# Minibinder variants against ATP synthase subunit delta

The target is mitochondrial ATP synthase subunit delta from Agaricus bisporus.

Target sequence: AEISDKLKLSLALPHKAIFSSQDVVQVNIPAESGDMGILSSHVPSIEPLRPGVVEVVEDSGSQKWFVSGGFATVHPNNRLTINVVEAAPLEDFSIEAIRANLQEANKVAAGSGSEADKMEAQIEAEVYEALQHALAK

Starting binder: MKDFPPFTDEEIKEQAKLFRDNGVTINELKAGITSLESLEDFDEGSEIGVKNIEKIIEEFEKAAQ

Here is the predicted structure of the unmutated complex.
């Protein structure tokens, strides 16, 4: 096991904290620049996140959290702070509801409604597609 | 989630500034609502989360003016 300088993870939503300065081995994030693995001693940075899976690797195993967007801040002192708009364990999502909602969003996006409604549906579809992909695994 | 009350106006402004300063867009905030609404067991905590995000969106819109 890596015995020095564990990464301290804080993962926060606007309405709750999921992790608060918890020692972890590695966090895999869905950065817009590409999937990234963050370990202790990672170079300080700020990474925007896309909808996707944050994987938290601990000595005992790993946890997968779907996030809808946000950013990760790699601090100099082996701390990682992830501020996301929403995050939940993958098991908390209903694949059946996501499939139905994706079909509806695609219909609205392709329909004859206002441009604002179409754009909003496109945003929704992106989230539903990412969720569907994550849950299919 | 009754331990996680709705954000105060000051907390909303702080979160909005934090997200805006770090490149989070209104579209990403709306995606968060979509994600919450996709939960199999939508509960009181999820509802509070939606309301907090809606207030953050309002702060983004004010700052844009």
């Amino acid at each position: 096991a890596e015995i020095s300088d564990k990464l301290k993870l804080s993962l926060a939503l606007p309405h709750k904290a999921i992790f608060s300065s918890q020692d972890v081995v590695q966090v895999n994030i869905p950065a817009e620049s590409g999937d990234m693995g963050i370990l202790s001693s990672h170079v300080p940075s700020i990474e925007p996140l896309r909808p996707g899976v944050v994987e938290v690797v601990e000595d005992s195993g790993s946890q997968k959290w779907f996030v809808s967007g946000g950013f990760a801040t790699v601090h100099p002192n082996n701390r990682l702070t992830i501020n996301v708009v929403e995050a939940a364990p993958l098991e908390d999502f209903s694949i059946e509801a996501i499939r139905a909602n994706l079909q509806e969003a695609n219909k609205v996006a392709a329909g004859s409604g206002s441009e604002a409604d179409k754009m909003e549906a496109q945003i929704e579809a992106e989230v539903y597609e990412a969720l569907q992909h994550a849950l299919a695994k | 989630m009754k331990d996680f009350p709705p954000f105060t106006d000051e907390e909303i402004k702080e979160q909005a500034k934090l997200f805006r300063d770090n490149g989070v867009t209104i579209n990403e905030l709306k995606a968060g609502i979509t994600s919450l609404e996709s939960l199999e067991d939508f509960d009181e905590g999820s509802e509070i989360g939606v309301k907090n995000i809606e207030k953050i969106i309002e702060e983004f819109e004010k700052a844009a003016q």

All structures and outcomes here are predicted rather than measured, and real binding may differ.

## Helix 2 and the loops

S35→L, in binder helix 2, gives a large predicted gain over the starting design. Serine touches only target E86, whereas leucine also reaches F66, V67, S68, A87 and F93. The likely reason is that leucine buries a largely nonpolar patch that the small, polar serine leaves uncovered. This variant becomes the running best.

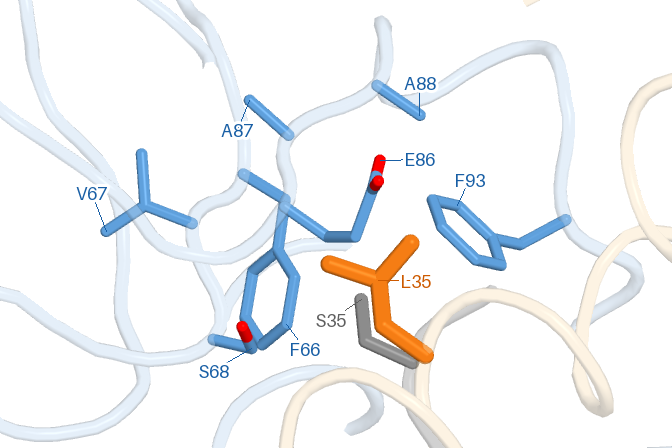
S35→L among target F66, S68, E86 and F93, with the old side chain gray, the new one orange and target residues blue. These views use one predicted model apiece and draw its polar contacts as dashes; the text follows the consensus of the predictions, so the two can differ.

L39→I, in the loop after helix 2, leaves predicted binding unchanged. Both isomers rest against target D92 and F93, so the branching of the side chain seems to matter little here. The running best keeps L39.

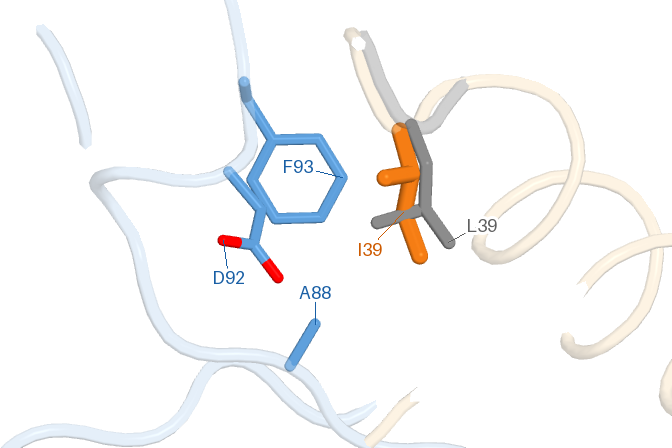
L39→I beside target A88, D92 and F93.

A31→G + E40→K is predicted to be neutral. At position 31 in helix 2, alanine and glycine both only graze target S68, I123 and V127. In the following loop, lysine keeps the glutamate's backbone hydrogen bond with target D92 and its contact with S94. It adds a hydrogen bond to the target E91 backbone and packing against D92 and F93, while binder L39 loses its contact with D92. The additions bring no net benefit, and neither substitution is kept.

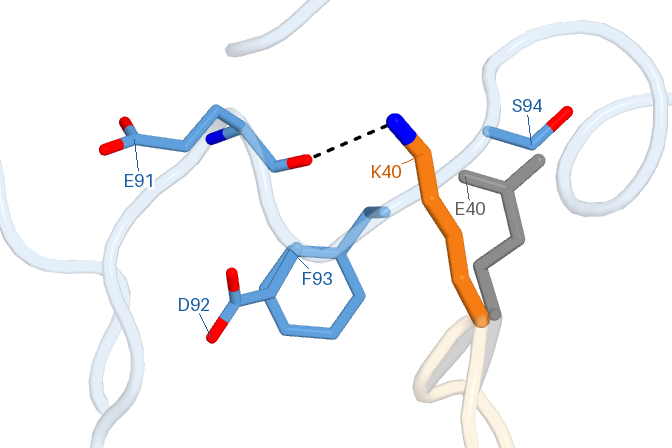
E40→K alongside target E91, D92, F93 and S94.

F4→Y + E28→I outperforms the running best in silico. In the N-terminal loop, tyrosine preserves the ring's packing against target H15 and E86 and adds a hydrogen bond to E86. In helix 2, isoleucine replaces a glutamate that lies close to the like charge of target E32, and settles against target G69. Binder F19 and A31 also gain contacts with target N83 and S68, respectively. The new hydrogen bond and the relief of repulsion are both plausible causes, but their shares cannot be separated. Both substitutions are carried forward.

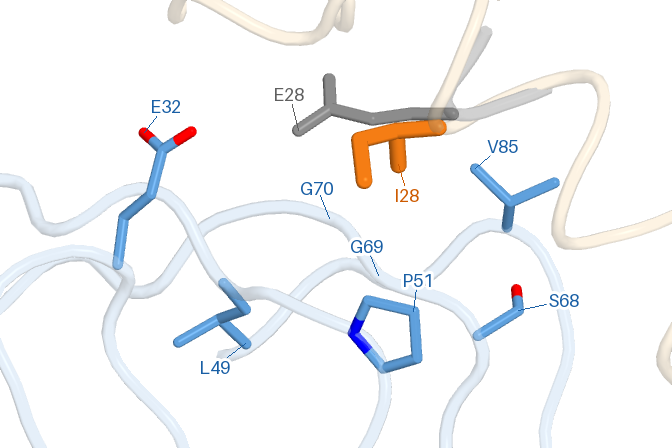
E28→I near target E32, P51, G69 and V85.

With L39→Y, predicted binding is unchanged. Leucine in this loop now touches only target F93, while tyrosine also reaches E86, A88 and D92 and hydrogen-bonds to E86. Binder M1 picks up contacts with target W65, A88 and P89 as well. The contacts do not explain why this wider footprint earns nothing, and L39 stays.

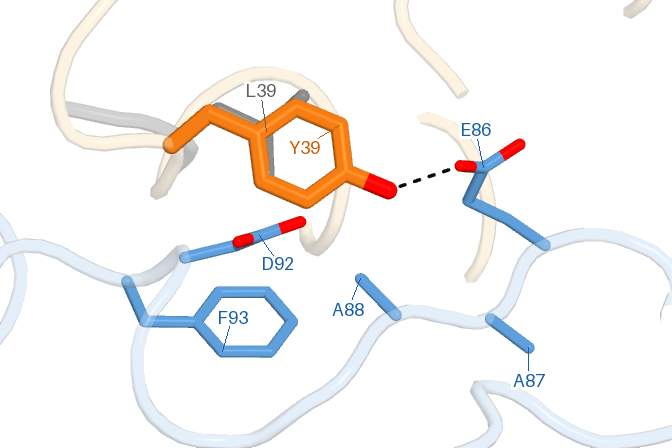
L39→Y with target E86, A88, D92 and F93.

## Around target V85 and P14

L29→V + I53→V performs on a par with the running best in silico. These residues, in helices 2 and 3, both lean on target V85, and the smaller valines still reach it. The site appears to tolerate slightly shorter aliphatic side chains, but the pair is not adopted.

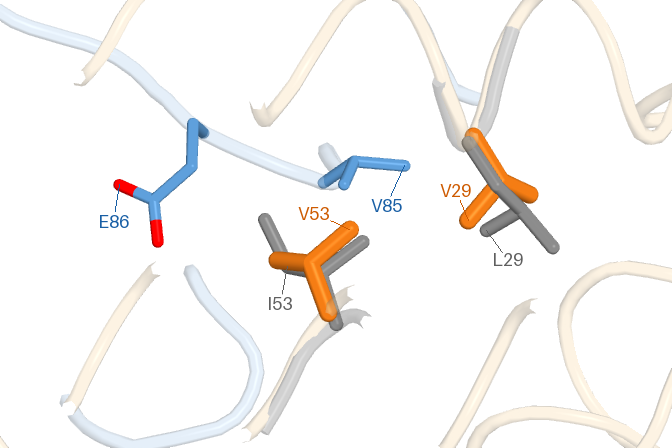
L29→V and I53→V around target V85 and E86.

Q15→N + L29→Y reduces predicted binding. Position 15, in helix 1, touches target P14 before and after, and position 29 likewise stays on target V85, which binder I28 now also contacts. These contacts offer no clear cause. Tyrosine may be too bulky or polar for a site that accepts leucine and valine, or the shorter asparagine may fit less well. Both are set aside.

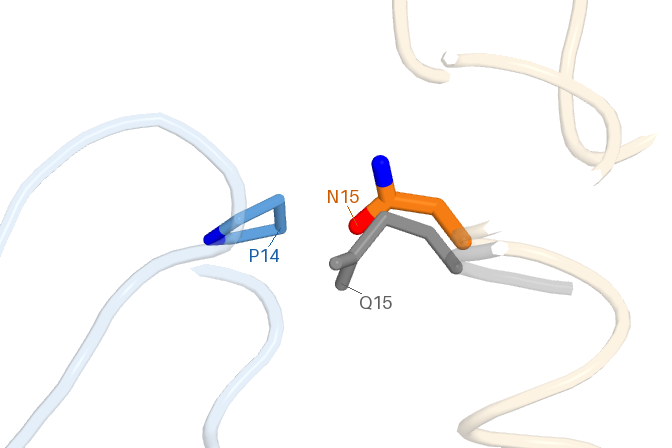
Q15→N next to target P14.

F7→L, in the N-terminal loop, improves predicted binding. Leucine lies against target P14 and H15 just as phenylalanine does. The differences appear elsewhere, as binder L18 meets target N83 and binder I56 meets target P14. The smaller side chain may let helices 1 and 3 sit closer to the target. L7 joins the running best.

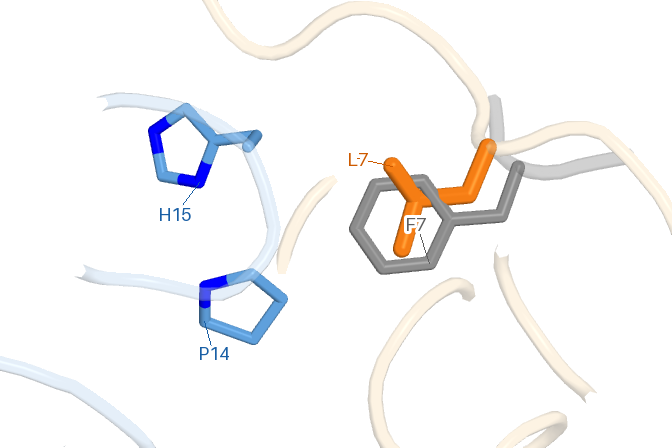
F7→L against target P14 and H15.

## Around target S68 and D92

I28→L + E40→Y is less likely to bind, by the model. Isoleucine sits against target G69, whereas leucine only skims it and the surrounding L49, P51, S68, G70 and V85. Tyrosine at 40 retains the backbone hydrogen bond with target D92 and the S94 contact, and adds packing against D92 and F93. Elsewhere, binder V24 parts from target F71, and binder K30 from target I123. Looser packing at 28 is a reasonable suspect, though the tyrosine cannot be excluded. The running best keeps I28 and E40.

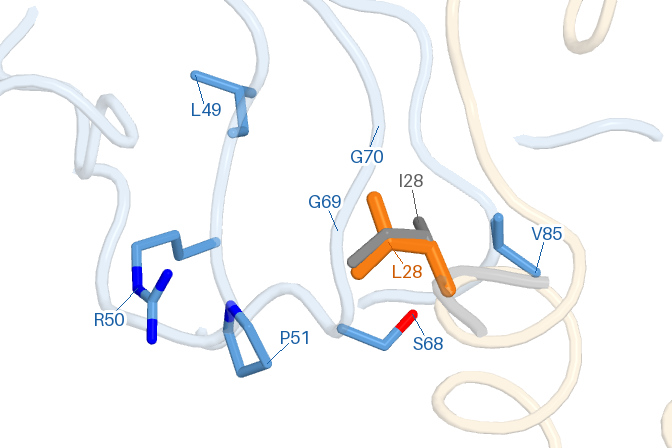
I28→L among target L49, P51, S68, G69, G70 and V85.

A31→N, in helix 2, gives no predicted change. Asparagine keeps alanine's contact with target S68 and extends to V127, while binder V24 and K30 again lose target F71 and I123. These shifts may offset each other, and A31 is retained.

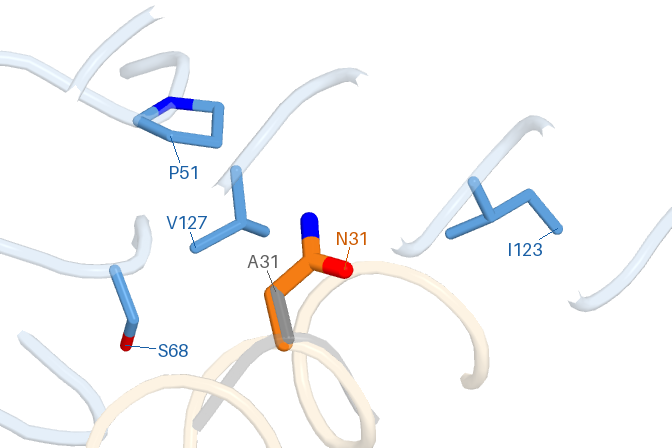
A31→N with target P51, S68, I123 and V127.

## The binder's N-terminal loop and helix 1

K2→R is predicted to be beneficial. Lysine in this loop has no lasting contact with the target, but arginine forms a salt bridge with target D92. Since the charge is the same, the gain probably comes from arginine's longer reach and its flat guanidinium group, which pairs well with a carboxylate. The contact between binder V24 and target F71 is lost here too, so that loss is compatible with a gain. R2 is carried forward.

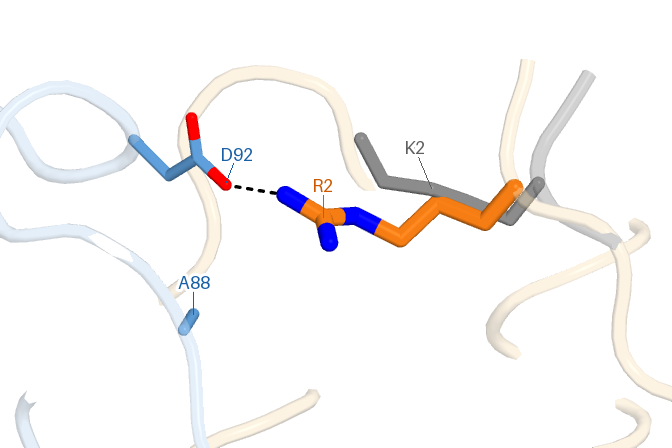
K2→R near target A88 and D92.

R20→M, in helix 1, is predicted to be neutral. Neither side chain engages the target in a sustained way, which fits the result. Binder L7 and I56 both lose touch with target P14 at no evident cost. R20 remains.

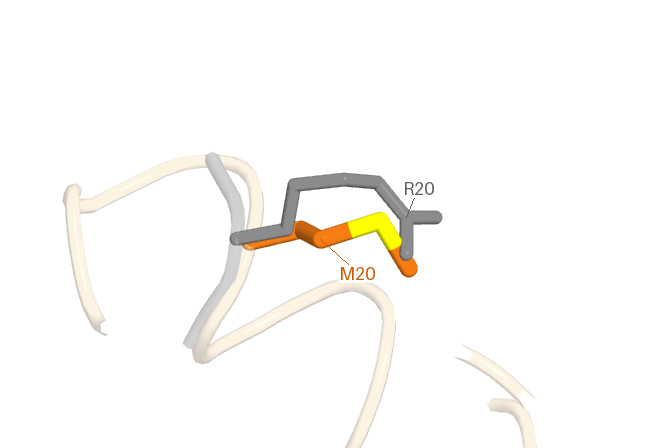
R20→M, with no target residue close enough to draw.

## The target-facing side of helix 2

G32→A + L35→I underperforms in silico. Glycine only brushes target S68, V85 and E86, while alanine's methyl group presses against V85. Isoleucine at 35 holds on to target F66, S68 and F93 but gives up leucine's contacts with V67, E86 and A87. Binder I28 gains target P51, while binder L18 and A31 lose target N83 and S68. Isoleucine, branched nearer the backbone, may fill the patch less well, and the methyl may nudge the helix outward. Either could account for the result, and neither is kept.

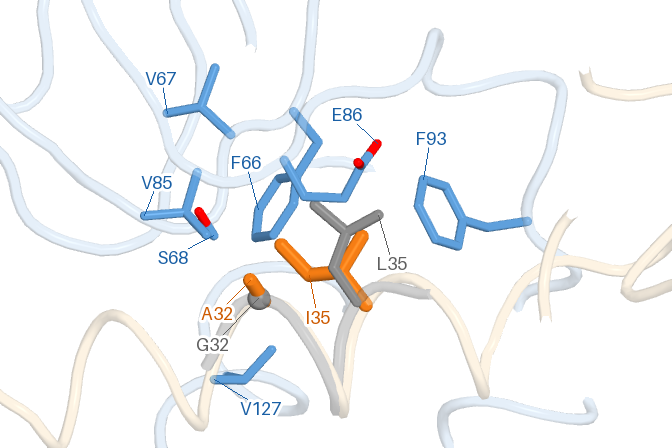
G32→A and L35→I facing target F66, V67, S68, V85, E86 and F93.

T34→N + L35→N brings a predicted loss. Asparagine at 34 keeps threonine's contacts with target E124, V127 and Y128 and adds a hydrogen bond to Y128. Asparagine at 35 still touches target F66, S68 and F93 but no longer V67, E86 or A87. Among the other shifts, binder E37 and S38 gain backbone hydrogen bonds with target N101 and S94. A polar amide in the nonpolar patch probably costs more than the new bonds return, in line with serine's poorer showing at 35, although neither substitution is tested alone. T34 and L35 stay.

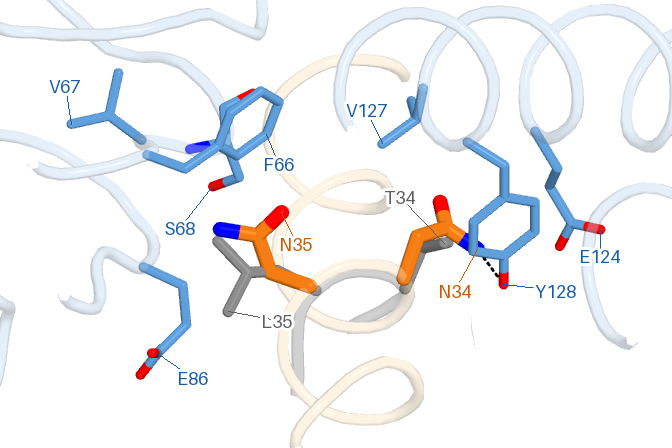
T34→N and L35→N with target F66, S68, E86, E124, V127 and Y128.

G32→L is predicted to be strongly deleterious. Glycine lies just within reach of target S68, V85 and E86, but with leucine the binder cannot be placed reliably, so there are no new contacts to interpret. Most likely the helix passes too close to the target here to accommodate a large side chain. The running best keeps G32.

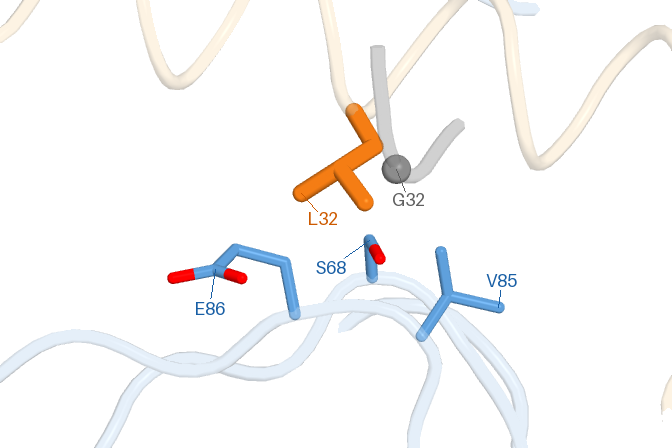
G32→L with target S68, V85 and E86.

## Helix 3 and the N-terminus

V50→I, in helix 3, reduces predicted binding. Neither residue makes a persistent contact with the target, so the interface does not explain the loss. An effect on the binder's own packing is possible. V50 is retained.

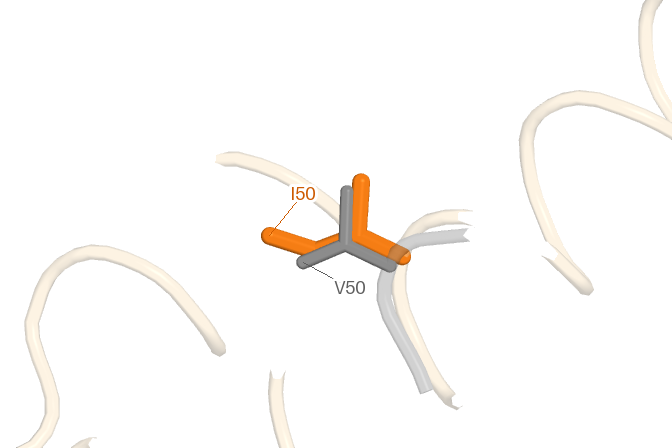
V50→I, with no target residue near enough to show.

R2→V, in the N-terminal loop, underperforms the running best in silico. The salt bridge with target D92 disappears, and valine makes only glancing contact with target K16. Both lysine and valine lack the bridge and fare worse than arginine, which supports the bridge as the source of its advantage. R2 stays.

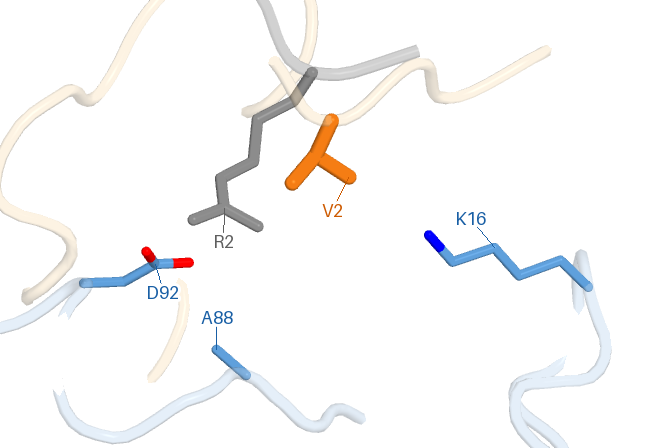
R2→V with target K16, A88 and D92.

## The whole interface

The best design overall carries K2→R + F4→Y + F7→L + E28→I + S35→L. Its predicted binding is greatly improved over the start, and its interface is modelled with confidence.

Final binder: MRDYPPLTDEEIKEQAKLFRDNGVTINILKAGITLLESLEDFDEGSEIGVKNIEKIIEEFEKAAQ

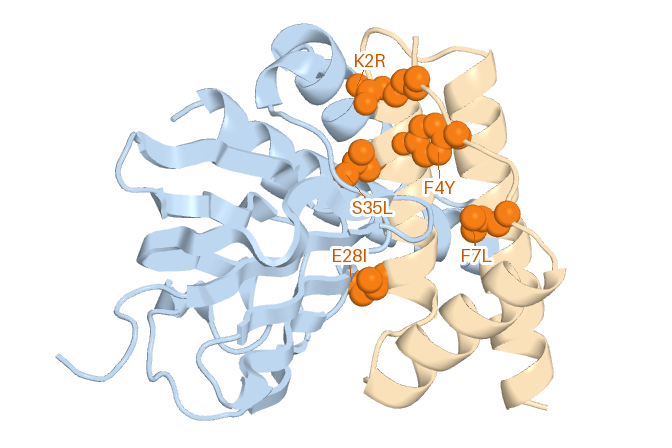
The final complex, with the target pale blue, the binder pale orange and the side chains that differ from the start as orange spheres.

The predictions favor a binder whose helix 2 fits closely against the target. Leucine is preferred at 35, covering the patch around target F66, V67, A87 and F93, with glycine at 32 where space appears tight. Isoleucine at 28, uncharged near target E32, is favored together with tyrosine at 4, which hydrogen-bonds to target E86. The N-terminal loop also does best with arginine at 2 to reach target D92, and leucine at 7 against target P14 and H15.

Further modelled support comes from binder F19 spanning target P14, F71 and N83 to V85, and from the salt bridge between binder K30 and target E120, though neither position is varied. Binder positions 29 and 53 accept modest aliphatic side chains against target V85, while 20, 31 and 39 tolerate the replacements tried.

The predictions argue against bulk at 32, a small polar residue at 35, loss of the arginine at 2 and isoleucine at 50. Leucine at 28, tyrosine at 29, and isoleucine or asparagine at 35 are also suspect, on evidence from paired substitutions only. Extra contacts from positions 39 and 40 bring no predicted gain in these variants, so a good fit at the central sites appears to matter more than a wider footprint.